A leucine on one of the target's helices lay at the centre of this site, a hydrophobic side chain with glutamates and a methionine nearby. The target was an ABM domain-containing protein from Anaerolineae, possibly just one domain of it, and the binder was a nanobody, numbered sequentially along its chain. All structures and binding effects here were computed predictions, not measurements.

Target: MYVSILSGQVVKDNWVRLEEAYAKAIRHPPEGLLESFLIQDSESRTLWQIVSVWRSQEAYELGHEMKVTDTCTQLFCDAGSTPVRTAHRVSRHYSRV

Starting nanobody: EVQLVESGGGQVETGGSLRLSCQASGSTFSDYQMAWFRQRPGKEREFVATIGSGDGIPTYGSSVKGRFTISRDNAKSTVYLQMNSLKPEDTAVYYCYALSSSDDSWGQGTQVTVSS

Here is the predicted structure of the unmutated complex.
Amino acid sequence: MYVSILSGQVVKDNWVRLEEAYAKAIRHPPEGLLESFLIQDSESRTLWQIVSVWRSQEAYELGHEMKVTDTCTQLFCDAGSTPVRTAHRVSRHYSRV
Amino acid sequence: EVQLVESGGGQVETGGSLRLSCQASGSTFSDYQMAWFRQRPGKEREFVATIGSGDGIPTYGSSVKGRFTISRDNAKSTVYLQMNSLKPEDTAVYYCYALSSSDDSWGQGTQVTVSS
Repeated sequence: MYVSILSGQVVKDNWVRLEEAYAKAIRHPPEGLLESFLIQDSESRTLWQIVSVWRSQEAYELGHEMKVTDTCTQLFCDAGSTPVRTAHRVSRHYSRV
Repeated sequence: EVQLVESGGGQVETGGSLRLSCQASGSTFSDYQMAWFRQRPGKEREFVATIGSGDGIPTYGSSVKGRFTISRDNAKSTVYLQMNSLKPEDTAVYYCYALSSSDDSWGQGTQVTVSS
């Protein structure tokens, strides 16, 4: 299991644009994507993130190499934001099924 | 669960060619995106090539683009890596990887050695 986070500052005038573009982008998710979240920071309301949970690090890398993750980066760019991407190995997790 | 067996590795001189095969069993092969990764001596495993599920579109790592060709034969449940214009830096263990929405799997790897 592997987690990627794409973070960007998005001005209020572009929030709906970002949300609509995200909804279009996830209609055809990459094979290795298990979950995806478009989230807004509760206090710094212009900070937006896409948190993605991948089956494996290699599943994430394949999605990146096939440029599927470029769609998520482009969503922020179209909303006037240059995002930062980080990638994380999951050390521990819990799920209430 | 899909099981993968690589073959076709061996030793070849610089400028030579090899064709790797990866045969899948135990699941519906056409549902899987297939990929090759390699691990060079002293290096981390790195992406080589991938081909999408079904009649999928291939994508290549920058170091192999133009020299390697990935293809698949869904009737034989097999993915191939045609490696041309081989260089000493292509020496590695090559691993087959299968990915679907429900699972993933690795082959055991096949050694490719390119001599000067």

That leucine, Leu62, was surrounded by the nanobody's Gln33, Ala35, Phe37, Phe47, Thr50 and Tyr97. Framework Arg45 formed a salt bridge with the target's Glu58, while CDR3 reached the target loops carrying Glu31, Gly32, Arg55 and Ser56. This design served as the first lead.

## Mutant 1

With Y97V and D104L in CDR3, predicted affinity fell. Tyr97 had hydrogen-bonded to the target's Ser56 and packed against Glu58 and Leu62, whereas the shorter valine, lacking a hydroxyl, only grazed Leu62. Residue 104 left the target's Arg55 and, as leucine, lay against Glu58, Ala59 and Leu62. The nanobody shifted, and its Ala35 and Phe47 lost Leu62, losses that the new contacts apparently did not repay.

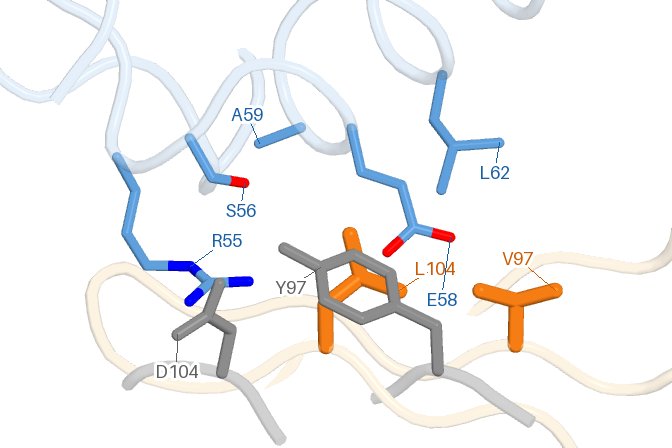
D104L and Y97V near target Arg55, Ser56, Glu58 and Leu62, with old side chains gray, new ones orange and target residues blue. Only one of the repeated predictions is pictured each time, with dashes for its possible hydrogen bonds; the text follows the consensus of the predictions, so the two can differ.

## Mutant 2

S53Y in CDR2 and L99N in CDR3 made predicted binding far weaker. No reliable pose emerged, so only the old contacts offered clues. Ser53 had hardly touched the target, but Leu99 had rested against its Glu31, Gly32 and Ala59. A polar amide probably suited that spot poorly, as glycine and alanine have no polar side chains to pair with it.

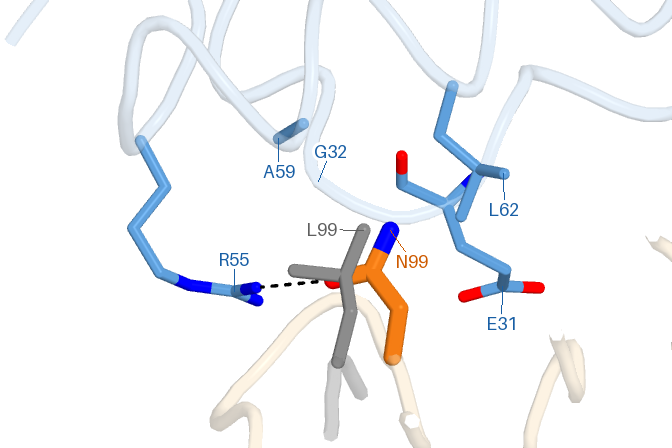
L99N beside target Glu31, Gly32 and Ala59.

## Mutant 3

Pairing L99N with S101Q was also strongly disfavored by the calculation, and the model could not place the nanobody confidently. Ser101 had bonded to the target's Glu31 and Arg55 through backbone hydrogen bonds, which glutamine could in principle keep. Suspicion therefore fell on the repeated loss of Leu99.

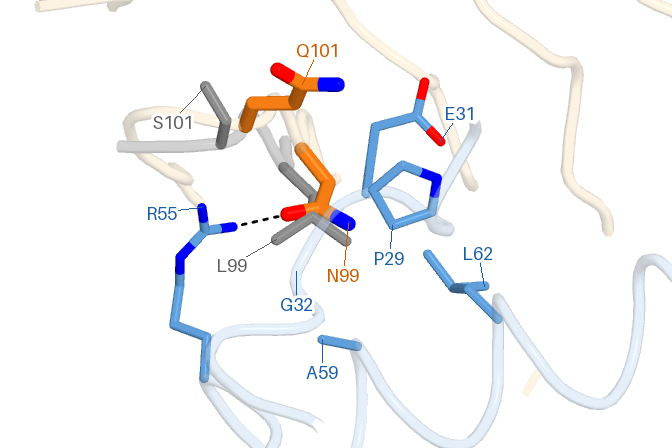
L99N and S101Q near target Glu31, Gly32 and Arg55.

## Mutant 4

After L99F and S100Q, the modelled interface deteriorated sharply, leaving no dependable pose. Ser100 had been peripheral. Phenylalanine kept position 99 hydrophobic, so the result hinted that leucine's shape mattered too, perhaps because a flat ring fitted badly between the target's Gly32 and Ala59.

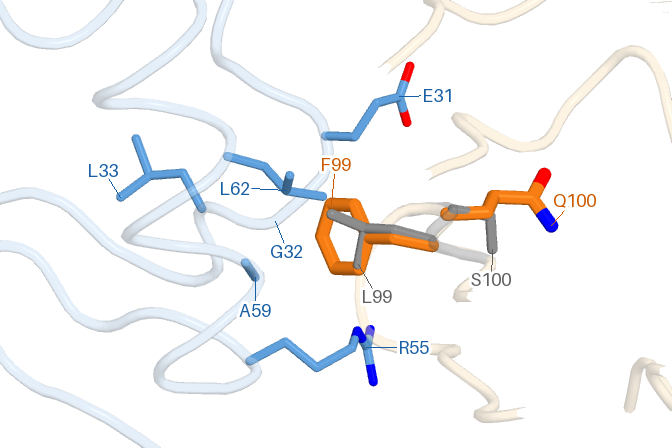
L99F and S100Q laid onto the lead's pose, near target Glu31, Gly32 and Ala59.

## Mutant 5

The mutant carrying A35R, I57V and S100G was predicted to bind much more weakly, with no convincing placement. Ile57 and Ser100 had only brushed the target, but Ala35 in CDR1 had sat against its Leu62. Forcing a long, charged arginine into that hydrophobic contact was the likeliest problem.

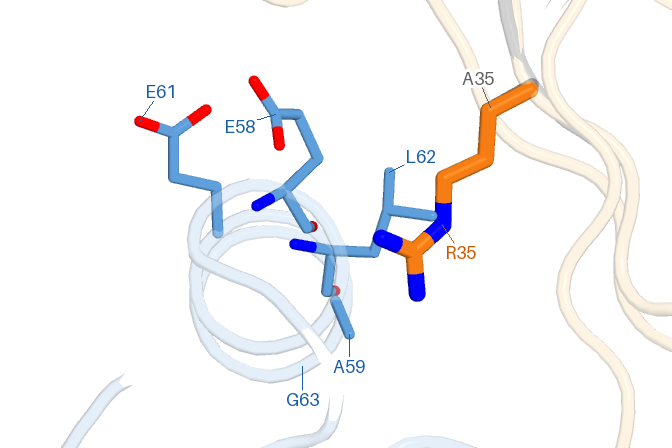
A35R laid onto the lead's pose, near target Glu58, Glu61 and Leu62.

## Mutant 6

Q33F and A35M, both in CDR1, lowered predicted affinity steeply and left the pose unresolved. Both original residues had touched the target's Leu62. Greasier side chains might seem a natural match for leucine, but these were also larger and may have crowded it.

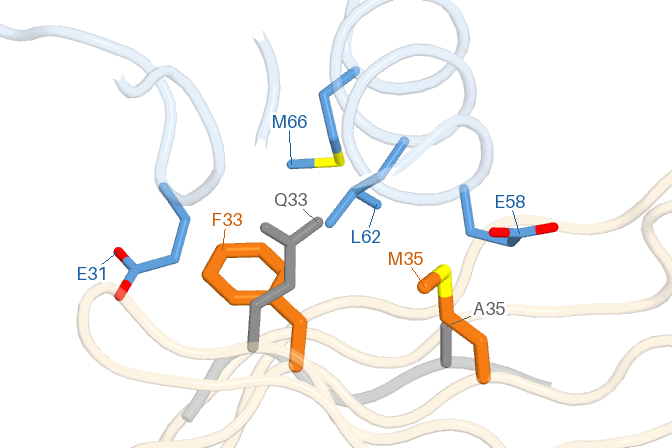
Q33F and A35M near target Glu31, Leu62 and Met66.

## Mutant 7

With T50G in CDR2 and S100I in CDR3, predicted affinity rose. Thr50 had packed against the target's Leu62 and Met66, while glycine scarcely met Leu62 and Ile100 stayed peripheral. The gains lay elsewhere: the nanobody's Gln33 reached Glu31, Thr59 hydrogen-bonded to the backbone of Glu65, and Ser101 made a main-chain bond with Gly32. Its Phe37 lost Leu62, and Ser101 lost Arg55.

Removing threonine may have let the helix settle differently, although neither substitution was tested alone. Both were carried forward in the current lead.

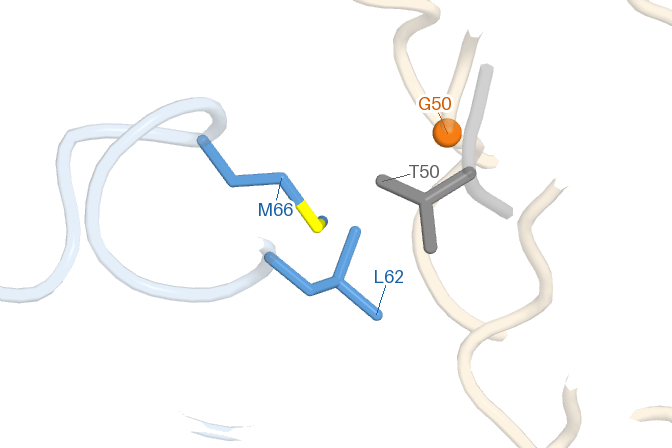
T50G beside target Leu62 and Met66.

## Mutant 8

Predicted binding was weaker with G52S, I100V and S101Y. Ser52 in CDR2 made fuller contact with the target's Met66 than glycine had, Val100 remained marginal, and Tyr101 kept the backbone bonds to the target's Glu31 and Gly32. These contacts did not explain the decline.

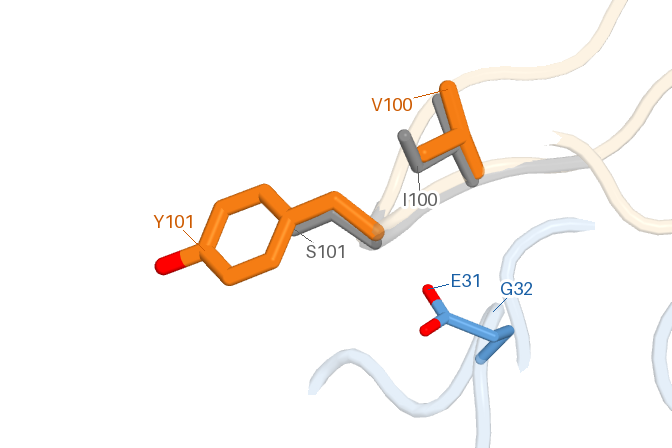
S101Y and I100V near target Glu31 and Gly32.

## Mutant 9

Y97L with S102D was heavily disfavored by the calculation and gave no trustworthy pose. In the current lead, Tyr97 had packed against the target's Glu58 and Leu62 and hydrogen-bonded to Ser56 and the backbone of Ala59. Leucine offered neither ring nor hydroxyl. Aspartate might also have disturbed the backbone bond between the nanobody's Ser102 and the target's Arg55.

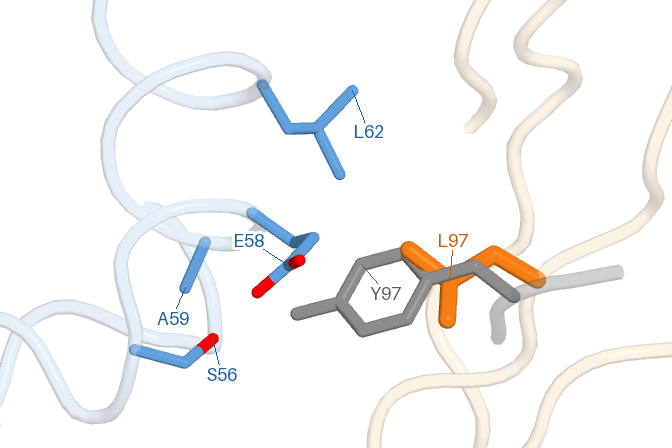
Y97L among target Ser56, Glu58, Ala59 and Leu62.

## Mutant 10

When A35L and G52V were introduced, the modelled interface deteriorated. The nanobody adopted a different pose, with Leu35 on the target's Thr46 and Val52 on its Ser44, instead of near Leu62 and Met66. As with arginine and methionine, a larger residue at 35 may not have fitted the original site.

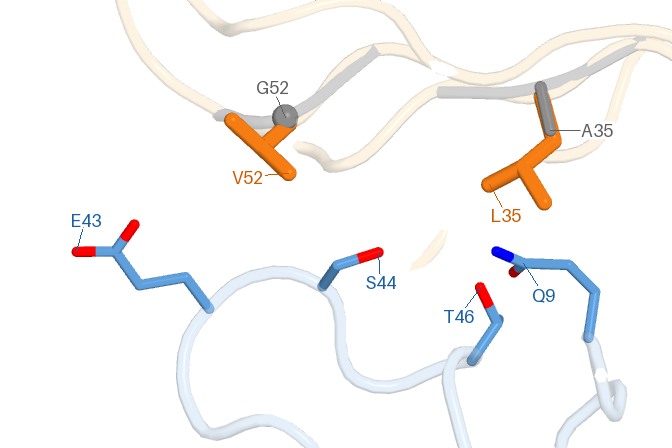
A35L and G52V near target Ser44 and Thr46, with the old binder laid onto the new pose.

## Mutant 11

L99F, S101R and D103Y together sent predicted affinity far down, and no credible complex formed in the model. Leu99 had touched the target's Leu62 as well as Glu31, Gly32 and Ala59, whereas Asp103 had only skimmed Arg55. Phenylalanine was again suspect, though all three substitutions added bulk to CDR3.

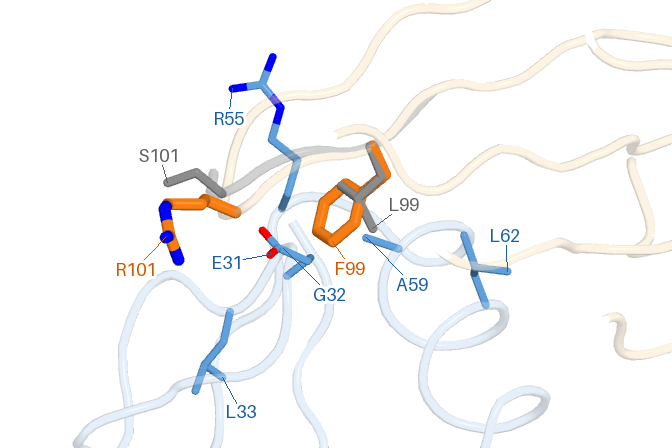
L99F and S101R laid onto the lead's pose, near target Glu31, Gly32 and Leu62.

## Mutant 12

With I100L, S101G and D104E, the nanobody was predicted to bind more tightly. Leu100 stayed at the edge, and Gly101 kept the backbone bonds to the target's Glu31 and Gly32, which needed no side chain. Glu104, like the aspartate before it, formed a salt bridge with the target's Arg55 and a hydrogen bond with Ser56.

The unchanged contacts left the gain unexplained, though glycine's flexibility or glutamate's reach might have eased their geometry. All three substitutions joined the current lead.

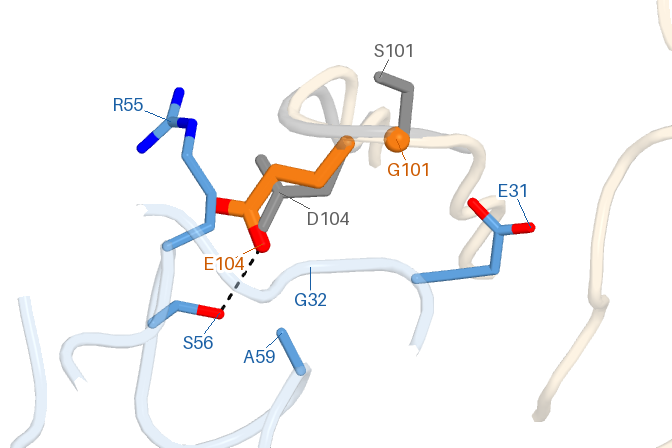
D104E and S101G near target Glu31, Gly32, Arg55 and Ser56.

## Mutant 13

T59A, L99W and S102Y gave much weaker predicted binding and an uncertain pose. Thr59 in CDR2 had bonded to the backbone of the target's Glu65 and packed against Glu65 and Met66. Alanine removed its hydroxyl, while the two new aromatics probably crowded CDR3.

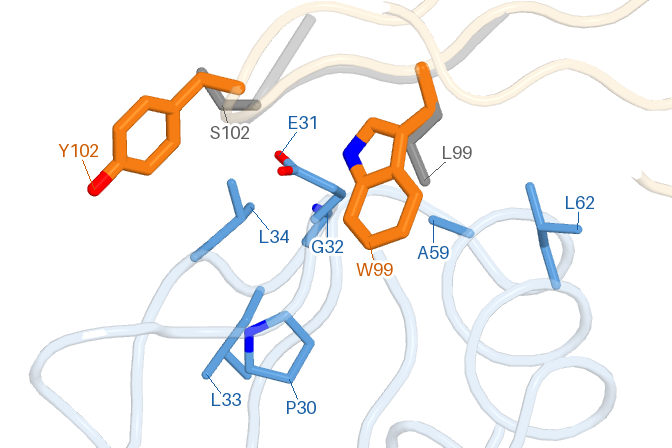
L99W and S102Y laid onto the lead's pose, near target Glu31, Gly32 and Leu34.

## Mutant 14

The calculation strongly disfavored T59Y, Y97V and L99V, finding no firm pose. Each replaced a residue that had touched the target's helix. The valines probably reached less far toward its Leu62, while tyrosine may have been too long beside Glu65.

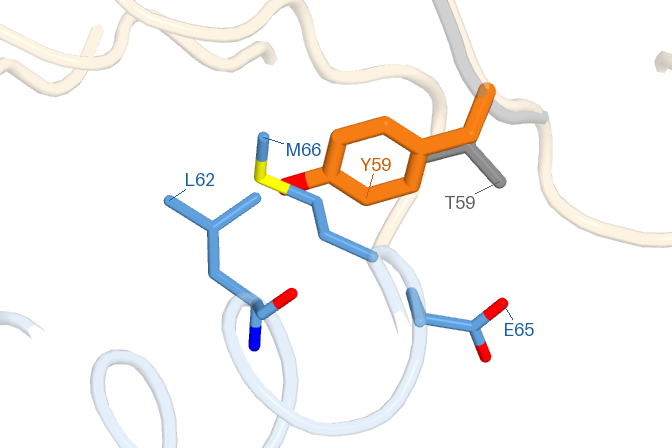
T59Y laid onto the lead's pose, near target Leu62, Glu65 and Met66.

## Mutant 15

Under G50T, Y97R and L99F, the modelled interface deteriorated badly and could not be placed reliably. Thr50 had been tolerated in the starting design, so the CDR3 substitutions were likelier causes. Arginine might have complemented the target's Glu58, but it gave up tyrosine's ring against Leu62.

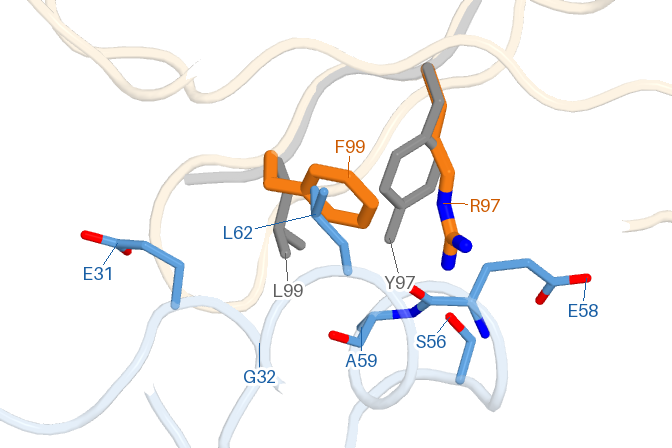
L99F and Y97R laid onto the lead's pose, near target Gly32, Glu58 and Leu62.

## Mutant 16

L99H, L100V and S102D produced a large fall in predicted affinity, again without a settled pose. Leu100 had contributed little direct contact. Histidine put a polar ring where leucine had nestled against the target's Gly32 and Ala59, although Asp102 could also have been responsible.

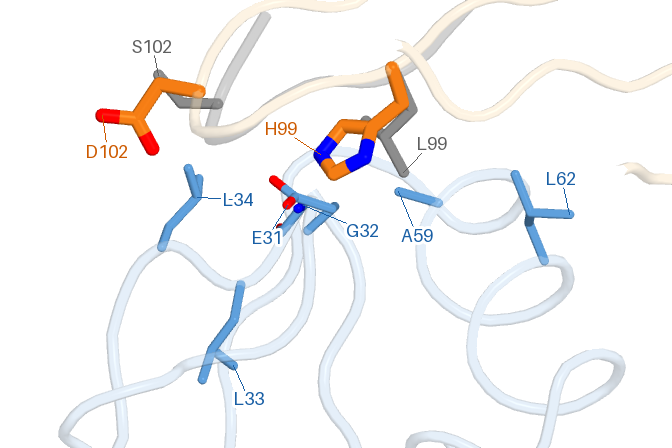
L99H and S102D laid onto the lead's pose, near target Glu31, Gly32 and Ala59.

## What the target favored

Mutant 12 was the best design overall, differing from the start by T50G, S100L, S101G and D104E. Its predicted binding was far stronger than the starting nanobody's, with moderate confidence in the interface.

Final nanobody: EVQLVESGGGQVETGGSLRLSCQASGSTFSDYQMAWFRQRPGKEREFVAGIGSGDGIPTYGSSVKGRFTISRDNAKSTVYLQMNSLKPEDTAVYYCYALLGSDESWGQGTQVTVSS

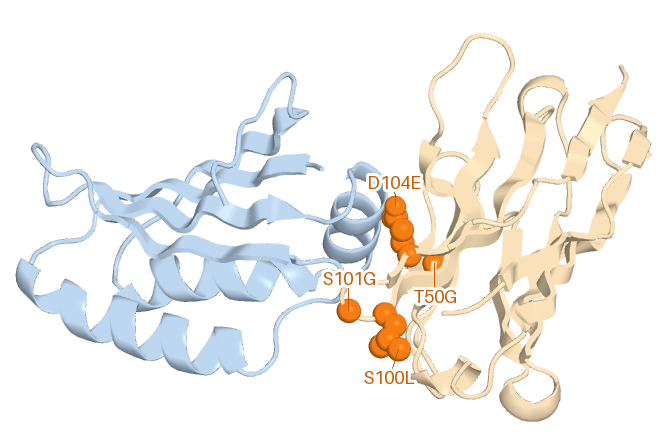
The final complex, with the target pale blue, the binder pale orange and side chains that differ from the start as orange spheres.

The predictions favored a close fit around the target's Leu62: a small binder residue at 35, Phe47 alongside, tyrosine's ring and hydroxyl at 97, and leucine at 99, reaching toward Gly32 and Ala59. Glycine at 50 was favored in combination with a change at 100.

Around this core, the favored binder paired Arg45 with the target's Glu58, an acidic residue at 104 with Arg55, and Thr59 with the backbone of Glu65. Its Phe37 and Trp106 also packed against Glu58, while small residues at 101 and 102 made backbone bonds to the target's loops.

Since substitutions always came in groups, individual preferences remained inferences. The predictions argued most consistently against enlarging residue 35, replacing Tyr97, or exchanging Leu99 for anything polar, aromatic or shorter.